# Mutating an antibody Fv against ribonuclease VapC

The target is ribonuclease VapC from Rhodospirillales: MSVVIDASVTLAWLFPEEKDDAIDTLWDRIITEGAVAPALWSLEVTNALLMAERRRRVTADEVAGFISQLGRVDVTLVAPPLPADTHLIVMLARAHRLTIYDAAYLALAHSRDLPLASLDAELIAAAKAIRVPVLPA

The starting antibody Fv is: VH: EVKLEESGGGLVQPGRSMKLSCVASGFEFSNYYMNWVRQSPEKGLEWIAQIKPKSLSYETYYSDSVKGRFTISRDDSKSSVYLQMKNLRSEDMGIYYCTWNSRNSDNWGQGTSVTVSS VL: DVVMTQTPLSLPVSLGDQASISCRSSQSLLEDDGSSLLHWYLQKPGQSPKLLIHRVSNRASGVPDRFSGSGSGTDFTLKISRVEAEDLGVYFCSQRGNIPITFGGGTKLELK

Backbone model:
């Protein structure tokens, strides 16, 4: 069973001070079963790692280690839709006051009938409103 | 229940050395960062040092005020973190806490007092 | 270094009053994901600091709902809707988004 992952749940797994038992359990499943994400996910995670380095929370060697750790997970990246096919993303962004970027994660989970793994409160609330299952519970 | 217990403080002359210890329980110690924070009347709360877990190669970070004089270390088999303080100065005087945090938790020990007699 | 400035330094209250404590950072604490690693602590006399609020607005376990946190960017506020005797002590804000980790100077909540 695949799951849609966002940057928030990924970073909580990578950063020791941001995780707990529920995150570890979820990622044990993800490592075994793989995950799905919009293609922008890779840039969002990499940007967050670079910002942590710029804020001196991590070193360049640690960033390289996090990228290597992510490389062990089978994440299927989904290309962004053509502009003409963005109706669901735009609708969800308007209805739930999400950025287009956050709405892309929700739209992918909804259209693929997959649960959404996220720690972003606004995204979680939107997922529940349209009955997309959220992990961790 | 998370417990952090510092020890090793006391009276010390300027220029001398002292080693603080902290024993932790109630969480998976080896997976987490550990920090030392001190409190003094003059400077309030001041972060001193951090040590990363083994998964991050035990990397260490220091405030500029102690860099080169203090060394943080850990022994995961004893669930313990240490602060070796060399060349102590009067401005190092205060209460030293070890601290731990996860996403939703943040715990401090009771502290150990360091007095630097001039 | 990110400087954290708290006001007021002392806040005299009567029990049952509302209380409001301000914390301002010298640079934005806003992360790319819209969050901020801004925390609030209470230190009661003779005790170590204890977490009240993490990430601006999330109450720690066991913290009553009369405590609330808000703010964004550089300006953050801790509010107590009805002060009780166990709320007296020194409140600190702290940021962890940048090394070094830095703390505010403290606000003493005390009886008039």
């Amino acid at each position: 069973m695949s799951v849609v992952i966002d940057a928030s749940v990924t970073l909580a797994w990578l950063f020791p001070e941001e995780k707990d038992d529920a995150i570890d359990t979820l990622w044990d499943r993800i490592i075994t079963e793989g995950a799905v994400a919009p293609a922008l996910w890779s840039l969002e995670v990499t940007n967050a790692l670079l910002m942590a380095e710029r804020r001196r929370r991590v070193t360049a060697d640690e960033v390289a280690g996090f990228i290597s750790q992510l490389g062990r997970v089978d994440v299927t990246l989904v290309a962004p839709p053509l502009p003409a096919d963005t109706h669901l993303i735009v609708m969800l962004a308007r209805a739930h006051r999400l950025t287009i970027y956050d709405a892309a994660y929700l739209a992918l989970a909804h259209s693929r009938d997959l649960p959404l793994a996220s720690l972003d409160a606004e995204l979680i609330a939107a997922a529940k409103a349209i009955r997309v299952p959220v992990l961790p519970a | 229940e998370v417990k952090l217990e510092e020890s090793g403080g006391g009276l010390v002359q300027p220029g001398r050395s002292m080693k603080l210890s902290c024993v932790a329980s109630g969480f998976e110690f080896s997976n987490y960062y550990m920090n030392w924070v001190r409190q003094s009347p003059e400077k309030g709360l001041e972060w001193i040092a951090q040590i990363k877990p083994k998964s991050l190669s035990y990397e260490t970070y220091y405030s500029d005020s102690v860099k080169g004089r203090f060394t943080i270390s850990r022994d995961d088999s004893k669930s313990s973190v240490y602060l070796q303080m060399k060349n102590l100065r009067s401005e190092d005087m205060g209460i030293y806490y070890c601290t731990w945090n996860s996403r939703n938790s943040d715990n401090w020990g009771q502290g150990t007092s360091v007095t630097v007699s001039s | 270094d990110v400087v954290m400035t708290q006001t007021p330094l002392s806040l005299p209250v009567s029990l049952g009053d509302q209380a409001s404590i301000s914390c301002r950072s010298s640079q934005s604490l806003l992360e790319d994901d819209g969050s901020s690693l801004l925390h609030w602590y209470l230190q009661k006399p003779g005790q170590s600091p204890k977490l009240l609020i993490h990430r601006v607005s999330n109450r720690a376990s066991g913290v009553p709902d009369r405590f609330s946190g808000s703010g964004s960017g550089t300006d953050f506020t801790l509010k107590i809707s009805r002060v009780e005797a166990e709320d007296l002590g020194v409140y600190f804000c702290s940021q962890r988004g940048n090394i070094p980790i830095t703390f505010g100077g403290g606000t003493k909540l005390e009886l008039k």

Numbering is sequential along each chain. Antibody residues are marked VH or VL, and unmarked residues belong to the target. All structures and binding effects here are computed, not measured.

The site has an acidic patch at Glu17 and Glu18 and a basic loop region spanning Arg55 to Arg57. VH Tyr33 rests against Pro16 and Glu17, while VH Arg103 and VL Arg55 form salt bridges with Glu18. VL Glu31 pairs with Arg55 and Arg57, and VH Lys52 with Glu62.

## VL D33Q

What does glutamine do at this CDR-L1 position? The mutant is a better predicted binder. VL Asp33 has no steady contact, whereas the longer, neutral glutamine packs against Ala7 and Leu11. That packing plausibly outweighs the loss of the salt bridge from VL Arg55 to Glu18. This becomes the working design.

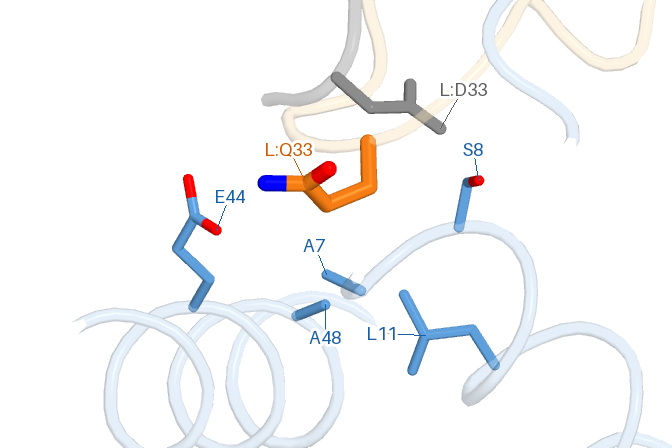
VL D33Q near Ala7 and Leu11, with the old side chain gray, the new one orange and target residues blue. These views use one predicted model apiece and draw its polar contacts as dashes; the text counts only contacts that most of the models share.

## VH L56I, VL L37M and VL I99L

How do three conservative swaps fare? Their predicted effect is negative, so they are dropped. VH Ile56 adds Glu62 to leucine's contacts with Pro16 and Phe66, and VL Met37 packs against Glu18. However, VL Leu99 in CDR-L3 loses isoleucine's backbone hydrogen bonds to Arg55 and Arg56 and its packing on Arg57. That is a likely cost, though no mutation is isolated.

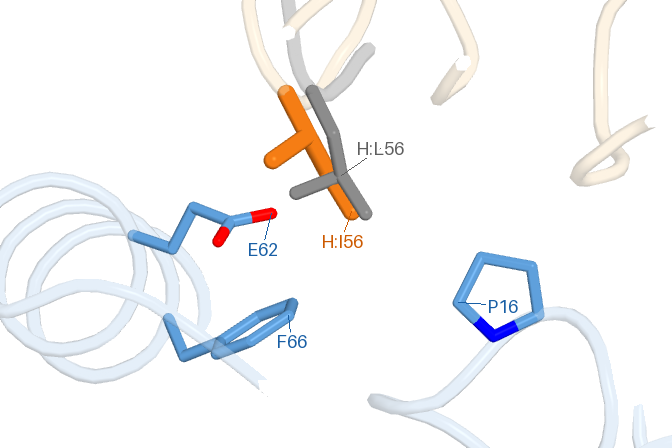
VH L56I beside Pro16, Glu62 and Phe66.

## VH S102K and VL L37Q

What about these two polar replacements? The pair is predicted to be neutral and is not kept. VH Lys102, like serine, only grazes Glu17 and Lys19. VL Gln37 turns a marginal contact into a hydrogen bond with Glu18, and VL Arg55 regains its salt bridge. These added contacts bring no evident benefit.

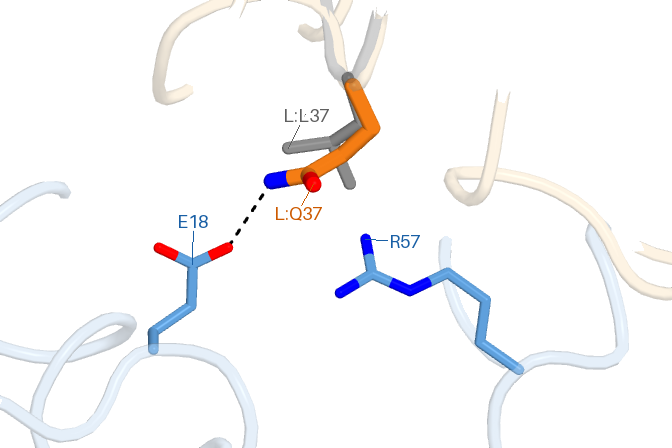
VL L37Q with Glu18 and Arg57.

## VL R55G and VL I99L

Can glycine in CDR-L2 accompany leucine in CDR-L3? The mutant is far inferior by the score and is discarded. It cannot be placed reliably on the target, so its contacts are unknown. In the working design, VL Arg55 lies just within reach of Glu18, and VL Ile99 holds Arg55 through Arg57. Losing the positive charge, disturbing that grip, or both could be responsible.

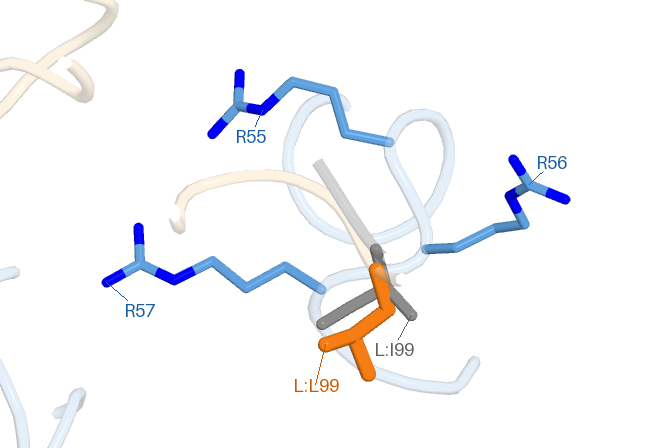
VL I99L next to Arg55, Arg56 and Arg57.

## VH Y32E and VL L30M

What happens when both CDR1 loops change? The pair is predicted to be strongly deleterious, and the working design stands. VH Tyr32 normally packs on Pro16, and the backbone of VL Leu30 hydrogen-bonds to Arg55. The mutant's binding geometry is uncertain, but glutamate is probably a poor substitute for an aromatic ring against proline.

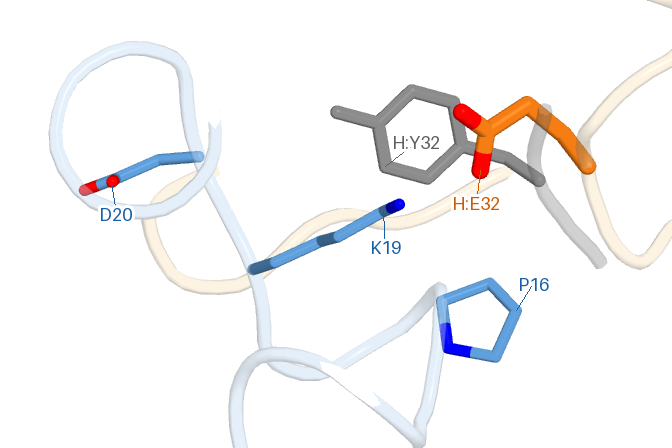
VH Y32E near Pro16, Lys19 and Asp20.

## VH N104E, VL L37M and VL I99V

Does this trio shift the prediction? It is predicted to be harmless, but offers no gain and is set aside. VH Glu104 loses asparagine's hydrogen bond to Asp20, while VL Met37 packs on Arg57. VL Val99 preserves isoleucine's backbone bonds and packing, suggesting that a smaller side chain can fit here. Losses and gains may be cancelling out.

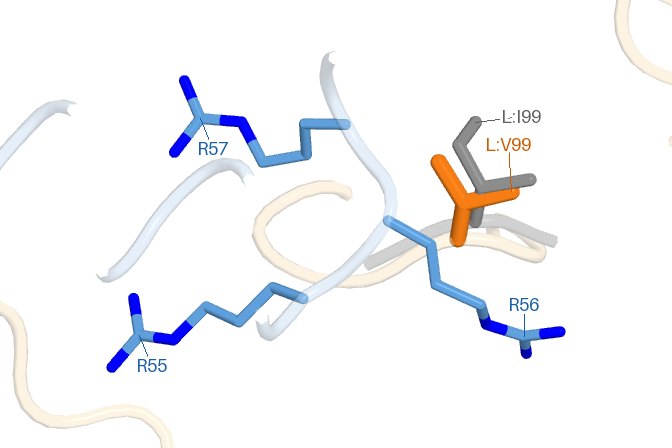
VL I99V alongside Arg55, Arg56 and Arg57.

## VH N101I

How does isoleucine fare in CDR-H3? This mutant is a much poorer predicted binder and is not retained. VH Asn101 hydrogen-bonds to the backbone of Glu17, which isoleucine's side chain cannot do. No dependable model of the complex emerges, but the position seems to need a polar group.

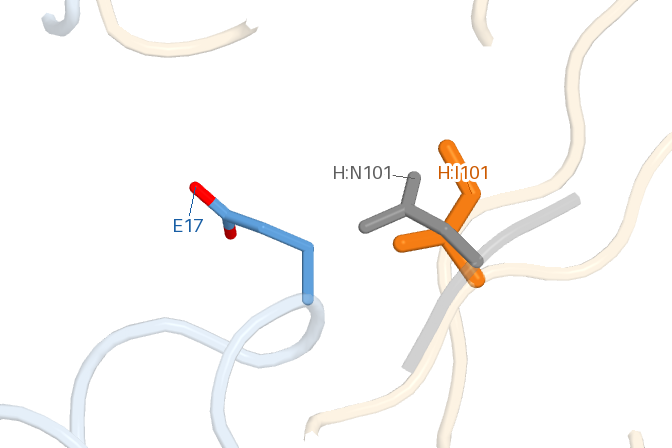
VH N101I with Glu17.

## VL L30T

And threonine in CDR-L1? The mutation is predicted to be harmful, so leucine stays. The backbone hydrogen bond from VL Leu30 to Arg55 fades to a glancing contact, and VL Glu31 loses its salt bridge with Arg57. Leucine may help by holding the loop in shape.

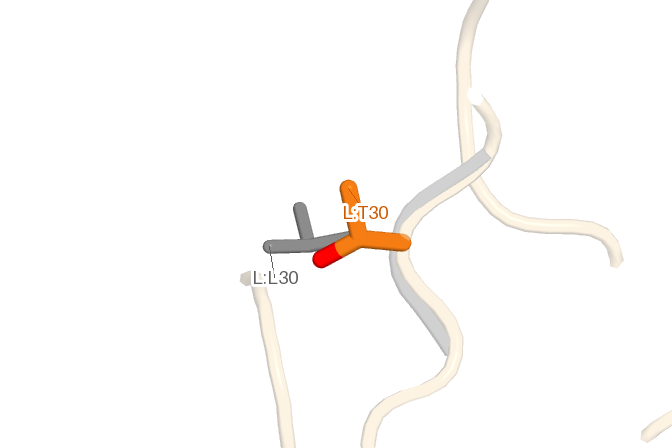
VL L30T, with no target residue close enough to be drawn.

## VL G97P and VL P100A

What if CDR-L3 gains one proline and loses another? The predicted effect is sharply negative, and neither mutation is kept. VL Gly97 only brushes Arg55 and Arg57, and VL Pro100 only brushes Arg56. The mutant has no trustworthy placement. Since glycine and proline strongly influence backbone geometry, a distorted loop is a reasonable guess.

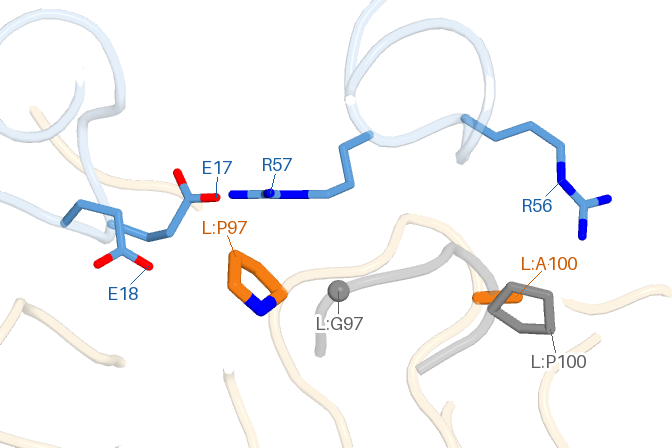
VL G97P and P100A laid onto the earlier design's pose, with Glu17, Glu18, Arg56 and Arg57.

## VL N98Y and VL I99M

How does CDR-L3 respond to tyrosine and methionine? The mutant is superior by the score and becomes the working design. VL Tyr98 packs on Arg55 as asparagine does, and VL Met99 retains isoleucine's backbone bonds and packing. VH Lys52 also gains packing on Glu62. An aromatic ring may offer arginine a broader surface, but the contacts change too little to settle the reason.

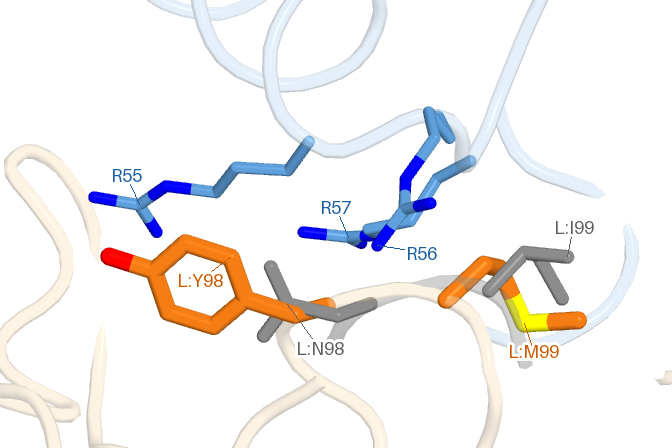
VL N98Y and I99M beside Arg55, Arg56 and Arg57.

## VH E59I, VH R103M and VL Y98E

What comes of changing charges in three loops? The combination is predicted to be very harmful and is dropped, with no reliable bound arrangement. VH Glu59 is peripheral, and VL Tyr98 packs on Arg55. VH Arg103 has the most to lose: backbone bonds with Glu17 and Lys19, packing on Glu18, Lys19 and Leu119, and a salt bridge with Glu18 that methionine cannot form. Even so, the other mutations may share the blame.

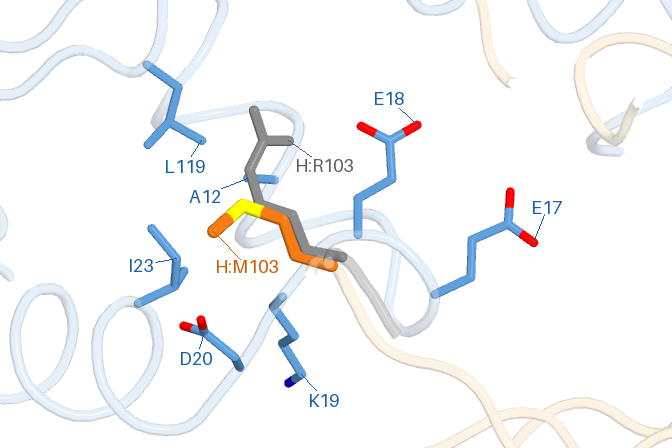
VH R103M among Glu17, Glu18, Lys19 and Leu119.

## VL Q33D and VL L37D

How do two aspartates fare in CDR-L1? The mutant is far inferior by the score, leaving the working design unchanged. Returning to VL Asp33 removes the packing on Ala7 and Leu11. VL Asp37 replaces a lightly engaged leucine with a negative charge close to Glu18, which probably repels it.

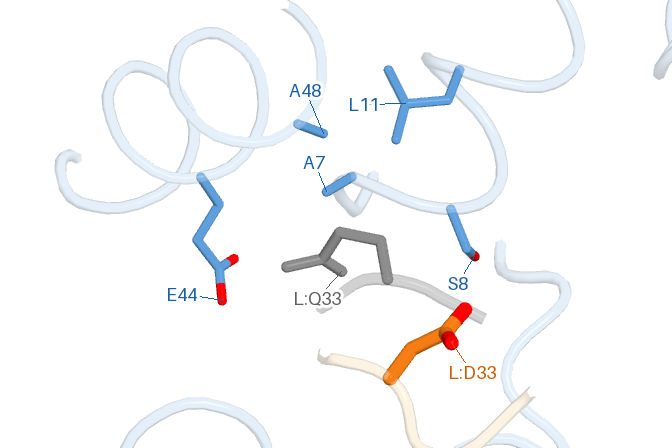
VL Q33D near Ala7 and Leu11.

## VH N31D, VH N101K and VL D32Y

What do aspartate, lysine and tyrosine do together? They are predicted to be beneficial, and all three enter the working design. VH Asp31 remains peripheral, near Pro16 and Lys19. Where asparagine now only skims Glu17, VH Lys101 hydrogen-bonds to its backbone and forms a salt bridge with Glu18. VL Tyr32 trades aspartate's hydrogen bond to Asn47 for packing on Glu44 and Ala48, and VL Arg96 gains a salt bridge with Glu17. Better charge matching and packing could both contribute.

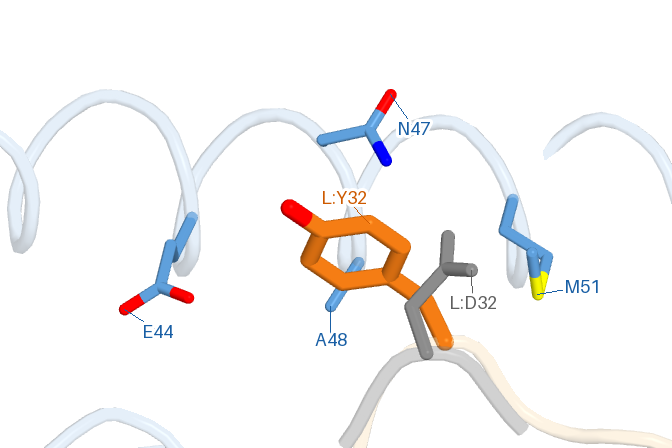
VL D32Y with Glu44, Asn47, Ala48 and Met51.

## VH S102K

What does this lysine do alone, in the updated CDR-H3? It is predicted to be deleterious, so serine stays. Neither side chain engages the target firmly, but VH Lys101 loses its bonds to Glu17 and Glu18, and VH Tyr32 leaves Pro16. A new salt bridge from VL Arg96 to Glu18 apparently cannot compensate. Adjacent lysines may unsettle the loop, which would fit the neutral result when VH Asn101 is the neighbor.

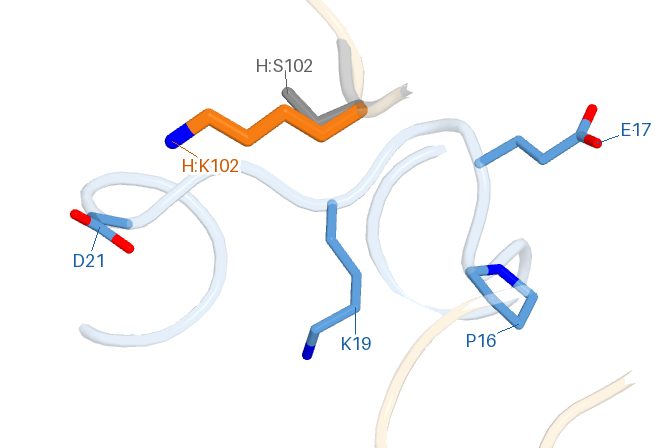
VH S102K near Pro16, Glu17, Lys19 and Asp21.

## The overall best design

The best design carries VH N31D and N101K with VL D32Y, D33Q, N98Y and I99M. It is a far better predicted binder than the start, with a confidently modelled interface.

Its sequence is: VH: EVKLEESGGGLVQPGRSMKLSCVASGFEFSDYYMNWVRQSPEKGLEWIAQIKPKSLSYETYYSDSVKGRFTISRDDSKSSVYLQMKNLRSEDMGIYYCTWKSRNSDNWGQGTSVTVSS VL: DVVMTQTPLSLPVSLGDQASISCRSSQSLLEYQGSSLLHWYLQKPGQSPKLLIHRVSNRASGVPDRFSGSGSGTDFTLKISRVEAEDLGVYFCSQRGYMPITFGGGTKLELK

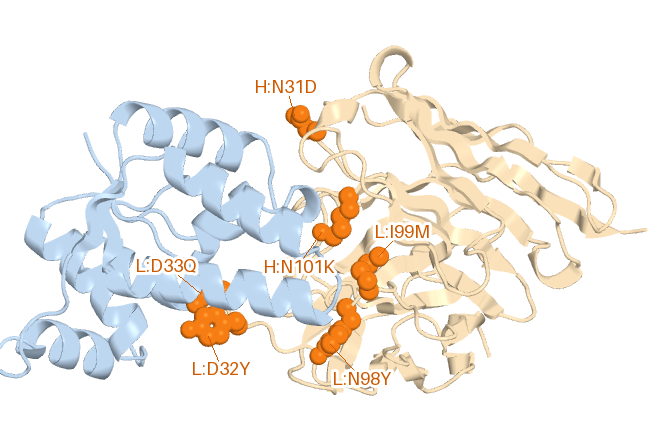
The final complex, with the target pale blue, the binder pale orange and side chains that differ from the start as orange spheres.

## What the predictions favor

Around Glu17 and Glu18, the predictions favor well-placed positive charges: VH Lys101, VH Arg103 and VL Arg96. VH Lys52 similarly matches Glu62. Pro16 suits aromatic or hydrophobic partners, supplied by VH Tyr32, Tyr33 and Leu56.

The stretch from Arg55 to Arg57 favors an acid at VL 31 and intact backbone hydrogen bonds from VL 30, 97 and 99. Leucine suits VL 30, while tyrosine at VL 98 and methionine at VL 99 do well together. Neutral glutamine is preferred to aspartate at VL 33, and tyrosine at VL 32 packs against Glu44 and Ala48.

The clearest things to avoid are isoleucine at VH 101, threonine at VL 30 and a second lysine at VH 102. Evidence from combined mutations also argues against an acid at VL 37 or VH 32, leucine at VL 99, removing the arginine at VH 103 or VL 55, and rearranging the glycine and proline of CDR-L3.